User: This site mixes greasy helix surfaces with acidic side chains, so a binder has to cover the former while leaving the charges water or a polar partner. How does a nanobody manage that on bacterial adenosylcobinamide kinase?

Target: MELYIGGYAQGKQEYVRSKKSGQDVEIVPDLHLWFRQLLVEEAEIKATEIKAAAAKAAEVKAEQVVLTYCEEHPDCVLICDEIGNGIVPMDQTERAYRERLGRLLIELAKRADRVERIICGIGQRLK

Starting nanobody: EVQLVESGGGLVQPGGSLRLSCAASGFWFRIYNMYWVRQAPGKGLEWVSEIGVFGAITKYADSVEGRFTISRDNAKNTLYLQMNSLRPEDTAVYYCAKRAEEFSSDPGDFDSRGQGTLVTVSS

Co-folded model of the target and the binder:
Amino acid sequence: MELYIGGYAQGKQEYVRSKKSGQDVEIVPDLHLWFRQLLVEEAEIKATEIKAAAAKAAEVKAEQVVLTYCEEHPDCVLICDEIGNGIVPMDQTERAYRERLGRLLIELAKRADRVERIICGIGQRLK
Amino acid sequence: EVQLVESGGGLVQPGGSLRLSCAASGFWFRIYNMYWVRQAPGKGLEWVSEIGVFGAITKYADSVEGRFTISRDNAKNTLYLQMNSLRPEDTAVYYCAKRAEEFSSDPGDFDSRGQGTLVTVSS
């Protein structure tokens, strides 16, 4: 799996699609948004205890969902906004999102074959 | 380009069942909450059901709760609505939908919907 990170509006998707042009790869264009949705649903499951018999077997940890996806899609390309730089949010939910995404990205970077940071449309190889 | 294609509508008797399908393409289906909405003849759009990205959180309008079941298959990019115990008041064109921005505070702001599939429940 490959990981491409960078700040908001740095041209990450265009950079990756150009680099992967003509290749049949699974691109995850907005990992940070997907992970946010996974966290929202995880919290809702815990709060409402909607553990119907069929739902009781479901994995509800958002990090594990992403890691399992990467194991099932070993050639996937992850594109993620860099979150957690700058002013710390006062909202506990946003603070938790920043921390958990940061920890997830550390784990993904360990597993990745390639890690790049995109700045102003220019890729910098980190791994 | 975002495409949503509904199917499975038809004519049924009261108490009957139908299963609607929605084939999605042109966007990354699994990051979006998905919705069923319907429009009865001469009426506005009515929210029917919603499903979260895992497929574990489901929500229903009071008028259909207990009779309808929403589901999704993220591997097939497909949304479903199982409709049981159908009533004449369920007669409508049914649409699948997604929102433009998932965390928008603007309720009812659907980015895309399909052409719809007609469900007619004859009395």

Reply: Mainly through two loops. In CDR1, W28, R30 and I31 gather around target W34. In CDR2, V53, F54, A56 and I57 cover a helix while their backbone hydrogen-bonds to target E41, and K59 pairs with target E44. All structures and binding verdicts here are computed, not measured. Numbering is sequential along each chain, and the starting nanobody is the current lead.

User: How would R30W+F54V+A56F change the interaction with the target?

Reply: It is predicted to weaken it. The swaps replace side chains that touch target W34, Y69, L38, V65 and I45, and the variant has no reliable pose. No single swap can be blamed.

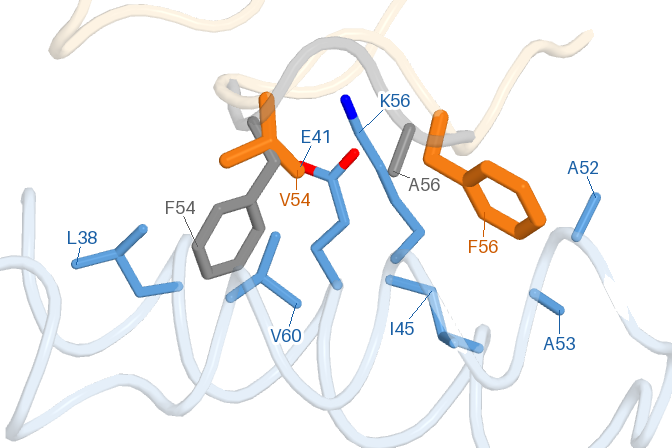
F54V and A56F appear near target L38, E41 and I45, with old side chains gray, new ones orange and target residues blue. Dashes in these pictures mark polar contacts in a single prediction; a bond that most other predictions lack is treated as absent in the text.

User: Might the F103Y variant be expected to bind more poorly?

Reply: No; predicted binding is similar, so the current lead stays. In CDR3, F103 rests on target R36, which tyrosine only grazes. That contact seems to matter little.

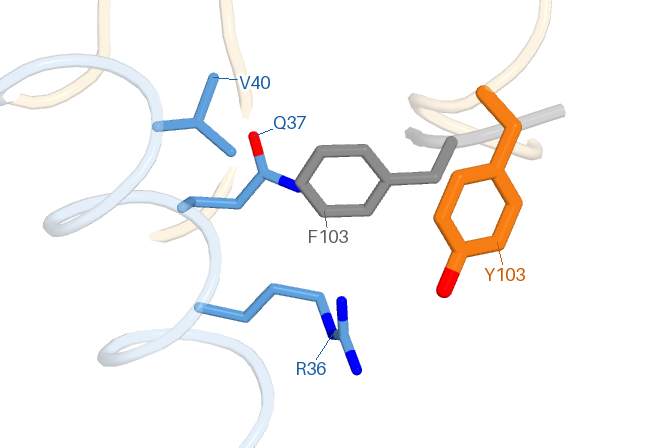
F103Y is shown beside target R36, Q37 and V40.

User: How does V53A change affinity?

Reply: It probably lowers it, and no dependable pose is predicted. Binder V53 lies against target Q37 and L38, and alanine may be too small to fill that space.

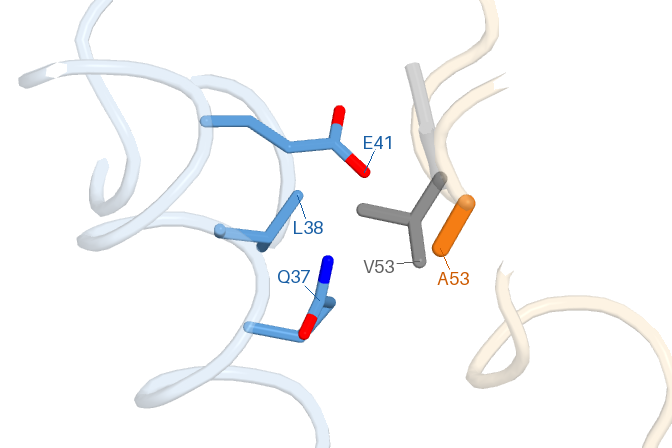
V53A is shown with target Q37, L38 and E41.

User: What would I57N do to the interaction?

Reply: It would be expected to weaken it. Binder I57 lies across target E41, E44, I45 and I50. With asparagine the placement is uncertain, plausibly because a polar amide is a poor substitute for that hydrocarbon surface.

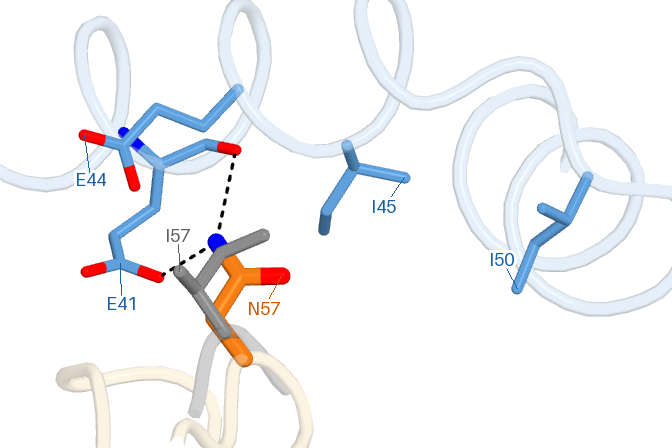
I57N appears among target E41, E44, I45 and I50.

User: Might V53H+I57H+F103N bind more poorly?

Reply: Yes, poorer binding is expected. Two branched CDR2 side chains flanking target E41 become polar rings, and CDR3 loses the phenyl resting on target R36. No clear pose emerges to show which matters most.

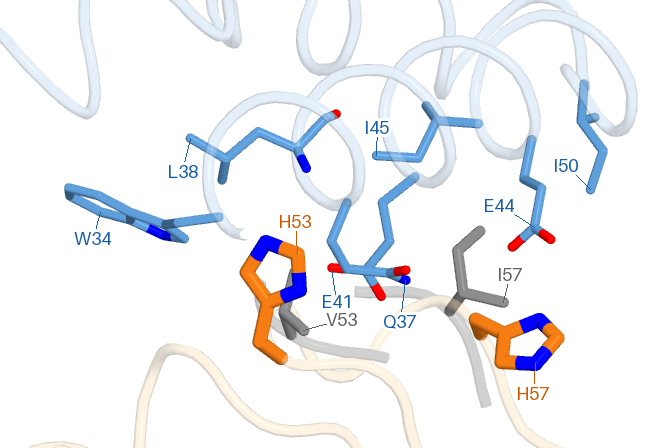
I57H and V53H are drawn near target Q37, L38, E41 and I45.

User: How does V53R+G55R+I57E affect affinity?

Reply: Predicted affinity falls, with no settled pose. Charges replace two nonpolar contacts and a glycine that skims target E41. The new glutamate may also repel target E41 and E44.

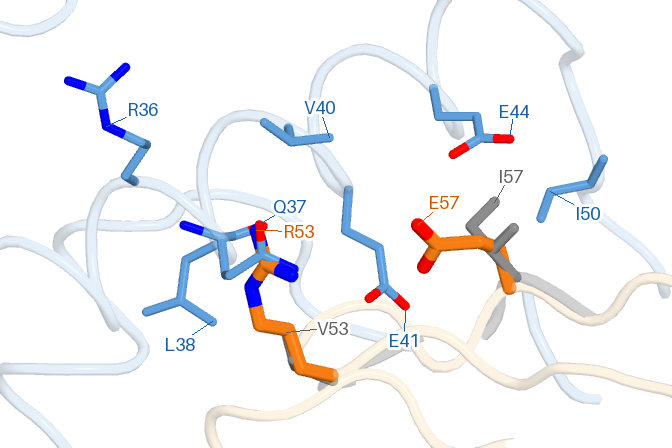
V53R and I57E are laid onto the earlier design's pose, near target Q37, E41 and E44.

User: How would V53R+F54N+I57H alter the interaction?

Reply: It would weaken it, by prediction. Three hydrophobic side chains covering target L38, V65 and I45 turn polar. The variant cannot be placed reliably, so a positive charge near the acidic helix apparently fails to compensate.

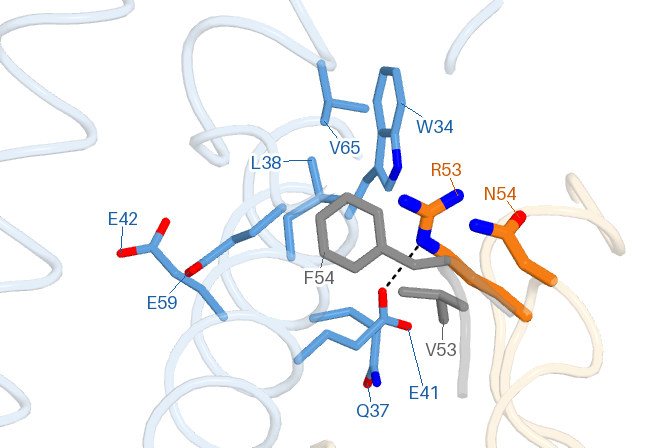
V53R and F54N appear with target Q37, L38, E41 and V65.

User: Should V53K be expected to bind less well?

Reply: Yes, weaker binding is expected, and the pose is unresolved. Binder V53 meets target E41 through its backbone, while its side chain faces target Q37 and L38, where a long, charged lysine probably fits badly.

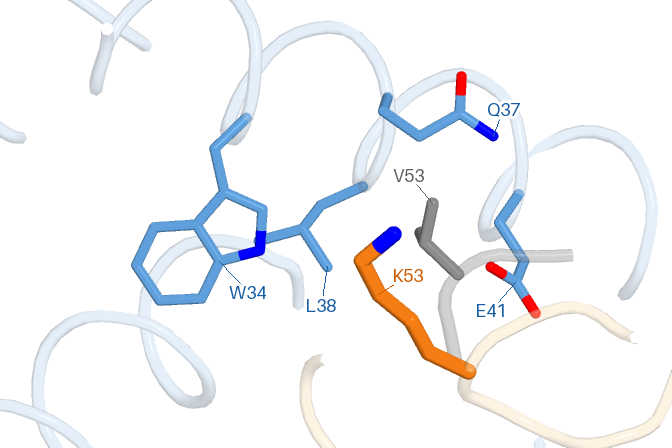
V53K is drawn beside target W34, Q37, L38 and E41.

User: How does I31K change affinity?

Reply: Predicted affinity rises greatly, and this variant becomes the current lead. Binder I31 touches only target W34. Lysine keeps that contact, reaches target L33 and forms a salt bridge with target D30, although binder R30 leaves W34. A hydrocarbon stem with a charged tip seems well suited to a greasy patch bordered by an acid.

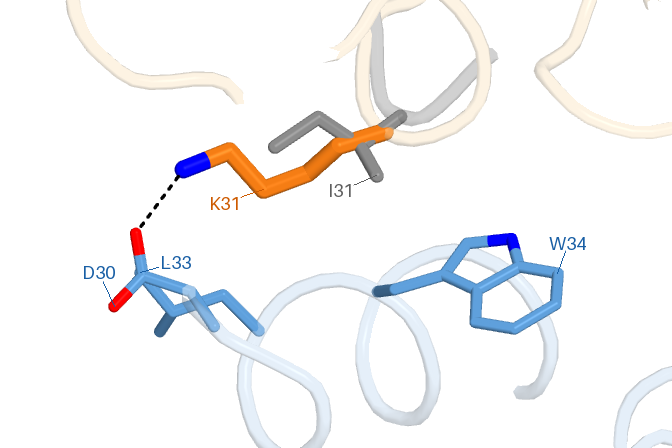
I31K is shown with target D30, L33 and W34.

User: How would K31I+G52Y+A56I change the interaction?

Reply: It is predicted to weaken it sharply. Binder position 31 loses target D30 and L33, while R30 regains target W34. I56 keeps alanine's contacts. Y52 leans on target E41 and E44 and hydrogen-bonds to the latter, where glycine hardly makes contact. The lost salt bridge or the tyrosine's bulk could be responsible.

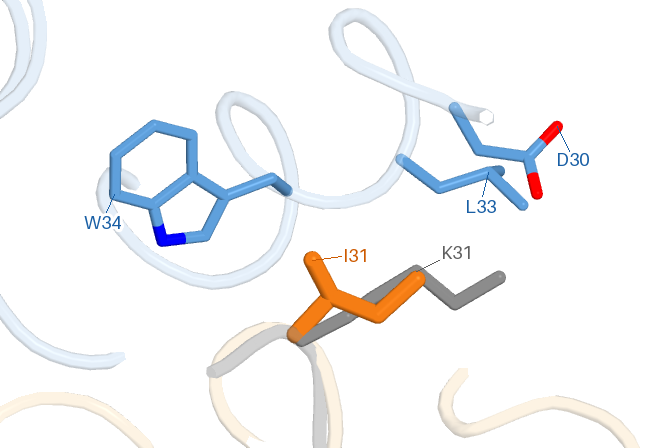
K31I appears beside target D30, L33 and W34.

User: Might K31F+G55R+K59N bind more poorly?

Reply: Yes, far poorer binding is expected, with no trustworthy pose. The swaps remove the lysines paired with target D30 and E44, plus a glycine whose backbone bonds to target E41 in the current lead. Each could contribute.

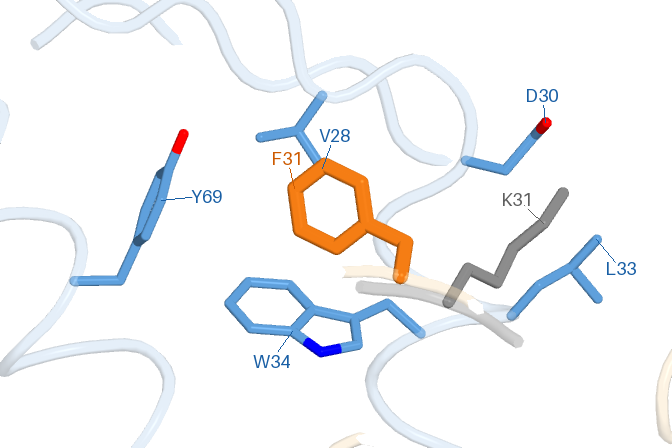
K31F is drawn near target D30, L33, W34 and Y69.

User: What does W28L do to affinity?

Reply: It lowers predicted affinity steeply. Binder W28 spans target V28, P29, W34 and Y69. Leucine leaves the pose in doubt, suggesting that this patch needs the ring's breadth as well as its greasiness.

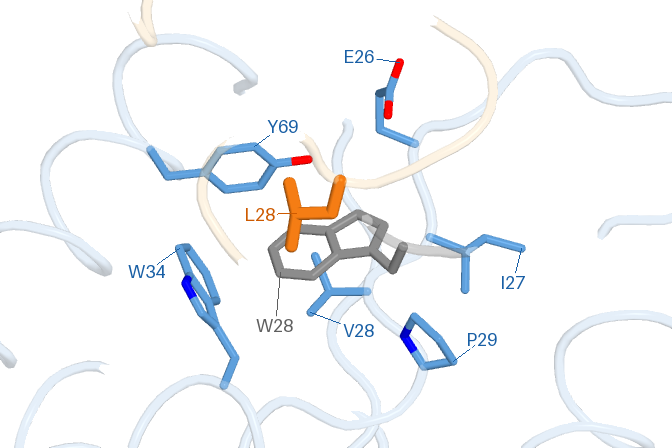
W28L appears among target V28, P29, W34 and Y69.

User: How would I57N change the interaction in the current lead?

Reply: It would be expected to weaken it greatly. Binder I57 covers target E41, E44 and I45 here, and asparagine again gives no convincing pose. The CDR1 salt bridge apparently cannot make up for it.

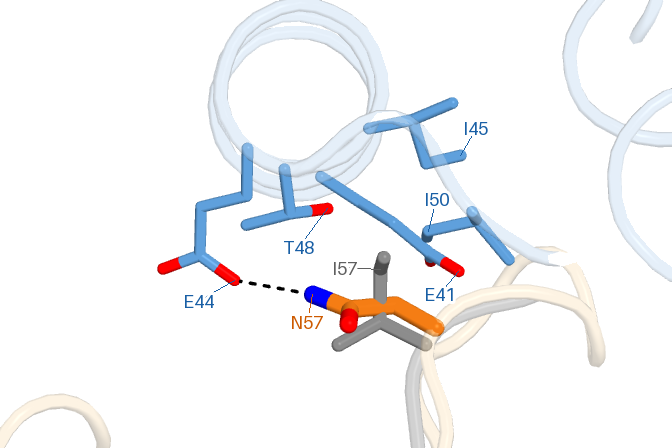
I57N is shown near target E41, E44 and I45.

User: Might R30S bind less well?

Reply: Yes, much weaker binding is expected, with no definite pose. Binder R30 lies against target Y69, which serine is probably too short to reach. That contact alone hardly explains so large a drop.

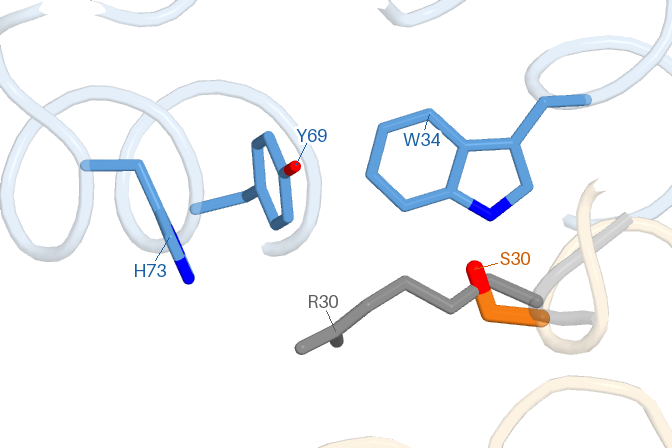
R30S is laid onto the earlier design's pose, beside target W34, Y69 and H73.

User: How does K31I+F54R+A56I change affinity?

Reply: It raises predicted affinity, and all three swaps enter the current lead. Binder R54 keeps phenylalanine's contacts with target L38 and E41, shifts its packing from target V60 to V65, and hydrogen-bonds to the backbone of target A57 and V60. Binder I56 adds contact with target A57, while I31 keeps target L33 and W34 but gives up the salt bridge.

K31I and A56I also occur in the much poorer variant with G52Y, so arginine's reach to backbone carbonyls is a plausible explanation, though no variant isolates it.

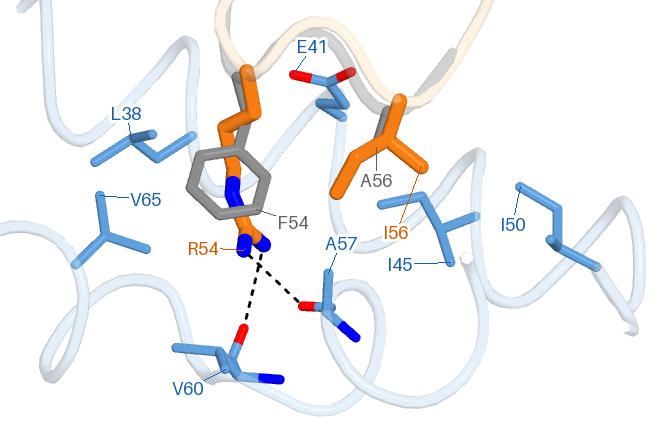
F54R and A56I are drawn with target L38, E41, I45, A57, V60 and V65.

User: How would V53L change the interaction?

Reply: It is predicted to weaken it. Leucine keeps target Q37 and the backbone bond to target E41 but loses target L38. Binder I56 gains target A58, yet both I56 and I57 lose their backbone bonds to E41, and I57 no longer rests against it. The larger side chain seems to nudge the loop out of register.

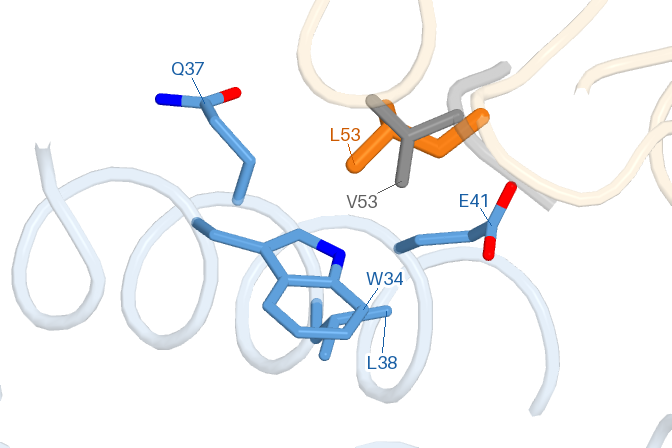
V53L appears beside target W34, Q37, L38 and E41.

User: Might R99Q be expected to bind more poorly?

Reply: No; it is predicted to bind better and becomes the current lead. In CDR3, R99 has no lasting target contact, whereas glutamine hydrogen-bonds to target Q37. Binder I31 adds a backbone bond to Q37, and F103 moves from target R36 onto Q37 as binder E102 leaves it. The neutral amide may help both loops close around that residue.

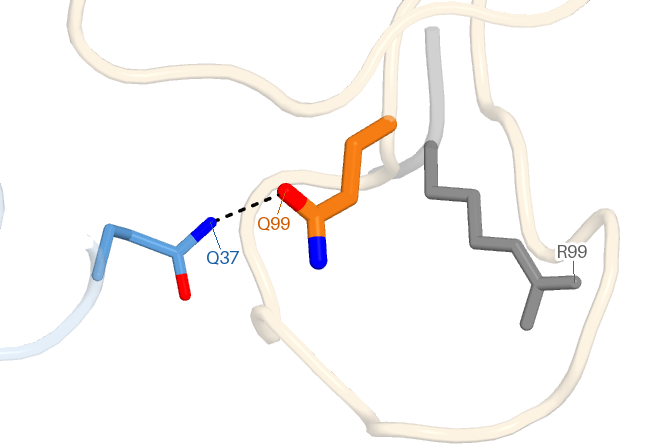
R99Q is shown with target Q37.

User: Which variant ranks highest overall?

Reply: The one carrying F54R+A56I+R99Q, which is predicted to bind far better than the start.

Its sequence: EVQLVESGGGLVQPGGSLRLSCAASGFWFRIYNMYWVRQAPGKGLEWVSEIGVRGIITKYADSVEGRFTISRDNAKNTLYLQMNSLRPEDTAVYYCAKQAEEFSSDPGDFDSRGQGTLVTVSS

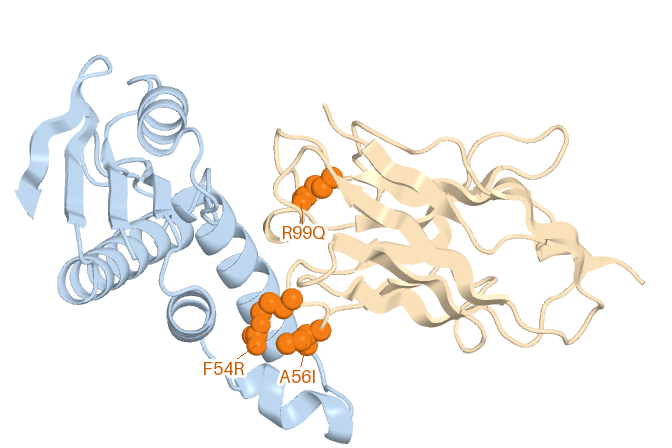
The whole final complex has the target pale blue, the binder pale orange and side chains that differ from the start as orange spheres.

User: What does this target want from a binder?

Reply: In CDR1, the predictions favor broad, aromatic W28 and long R30 at the patch around target W34 and Y69. Binder position 31 suits a side chain that can cover target L33 and W34. The best variant has isoleucine, but lysine, which also reaches target D30, does far better as a single swap and is untested alongside R54.

In CDR2, they favor a backbone wrapped around target E41, supported by compact V53 and hydrophobic I57. The best variant adds R54, a long hydrogen-bond donor, together with nonpolar I56, and keeps K59 opposite target E44. In CDR3, they favor neutral Q99 facing target Q37.

They disfavor shrinking binder W28 or R30, making I57 polar, and making V53 smaller, larger or charged. Added positive charge appears useful only where the side chain can reach a specific partner.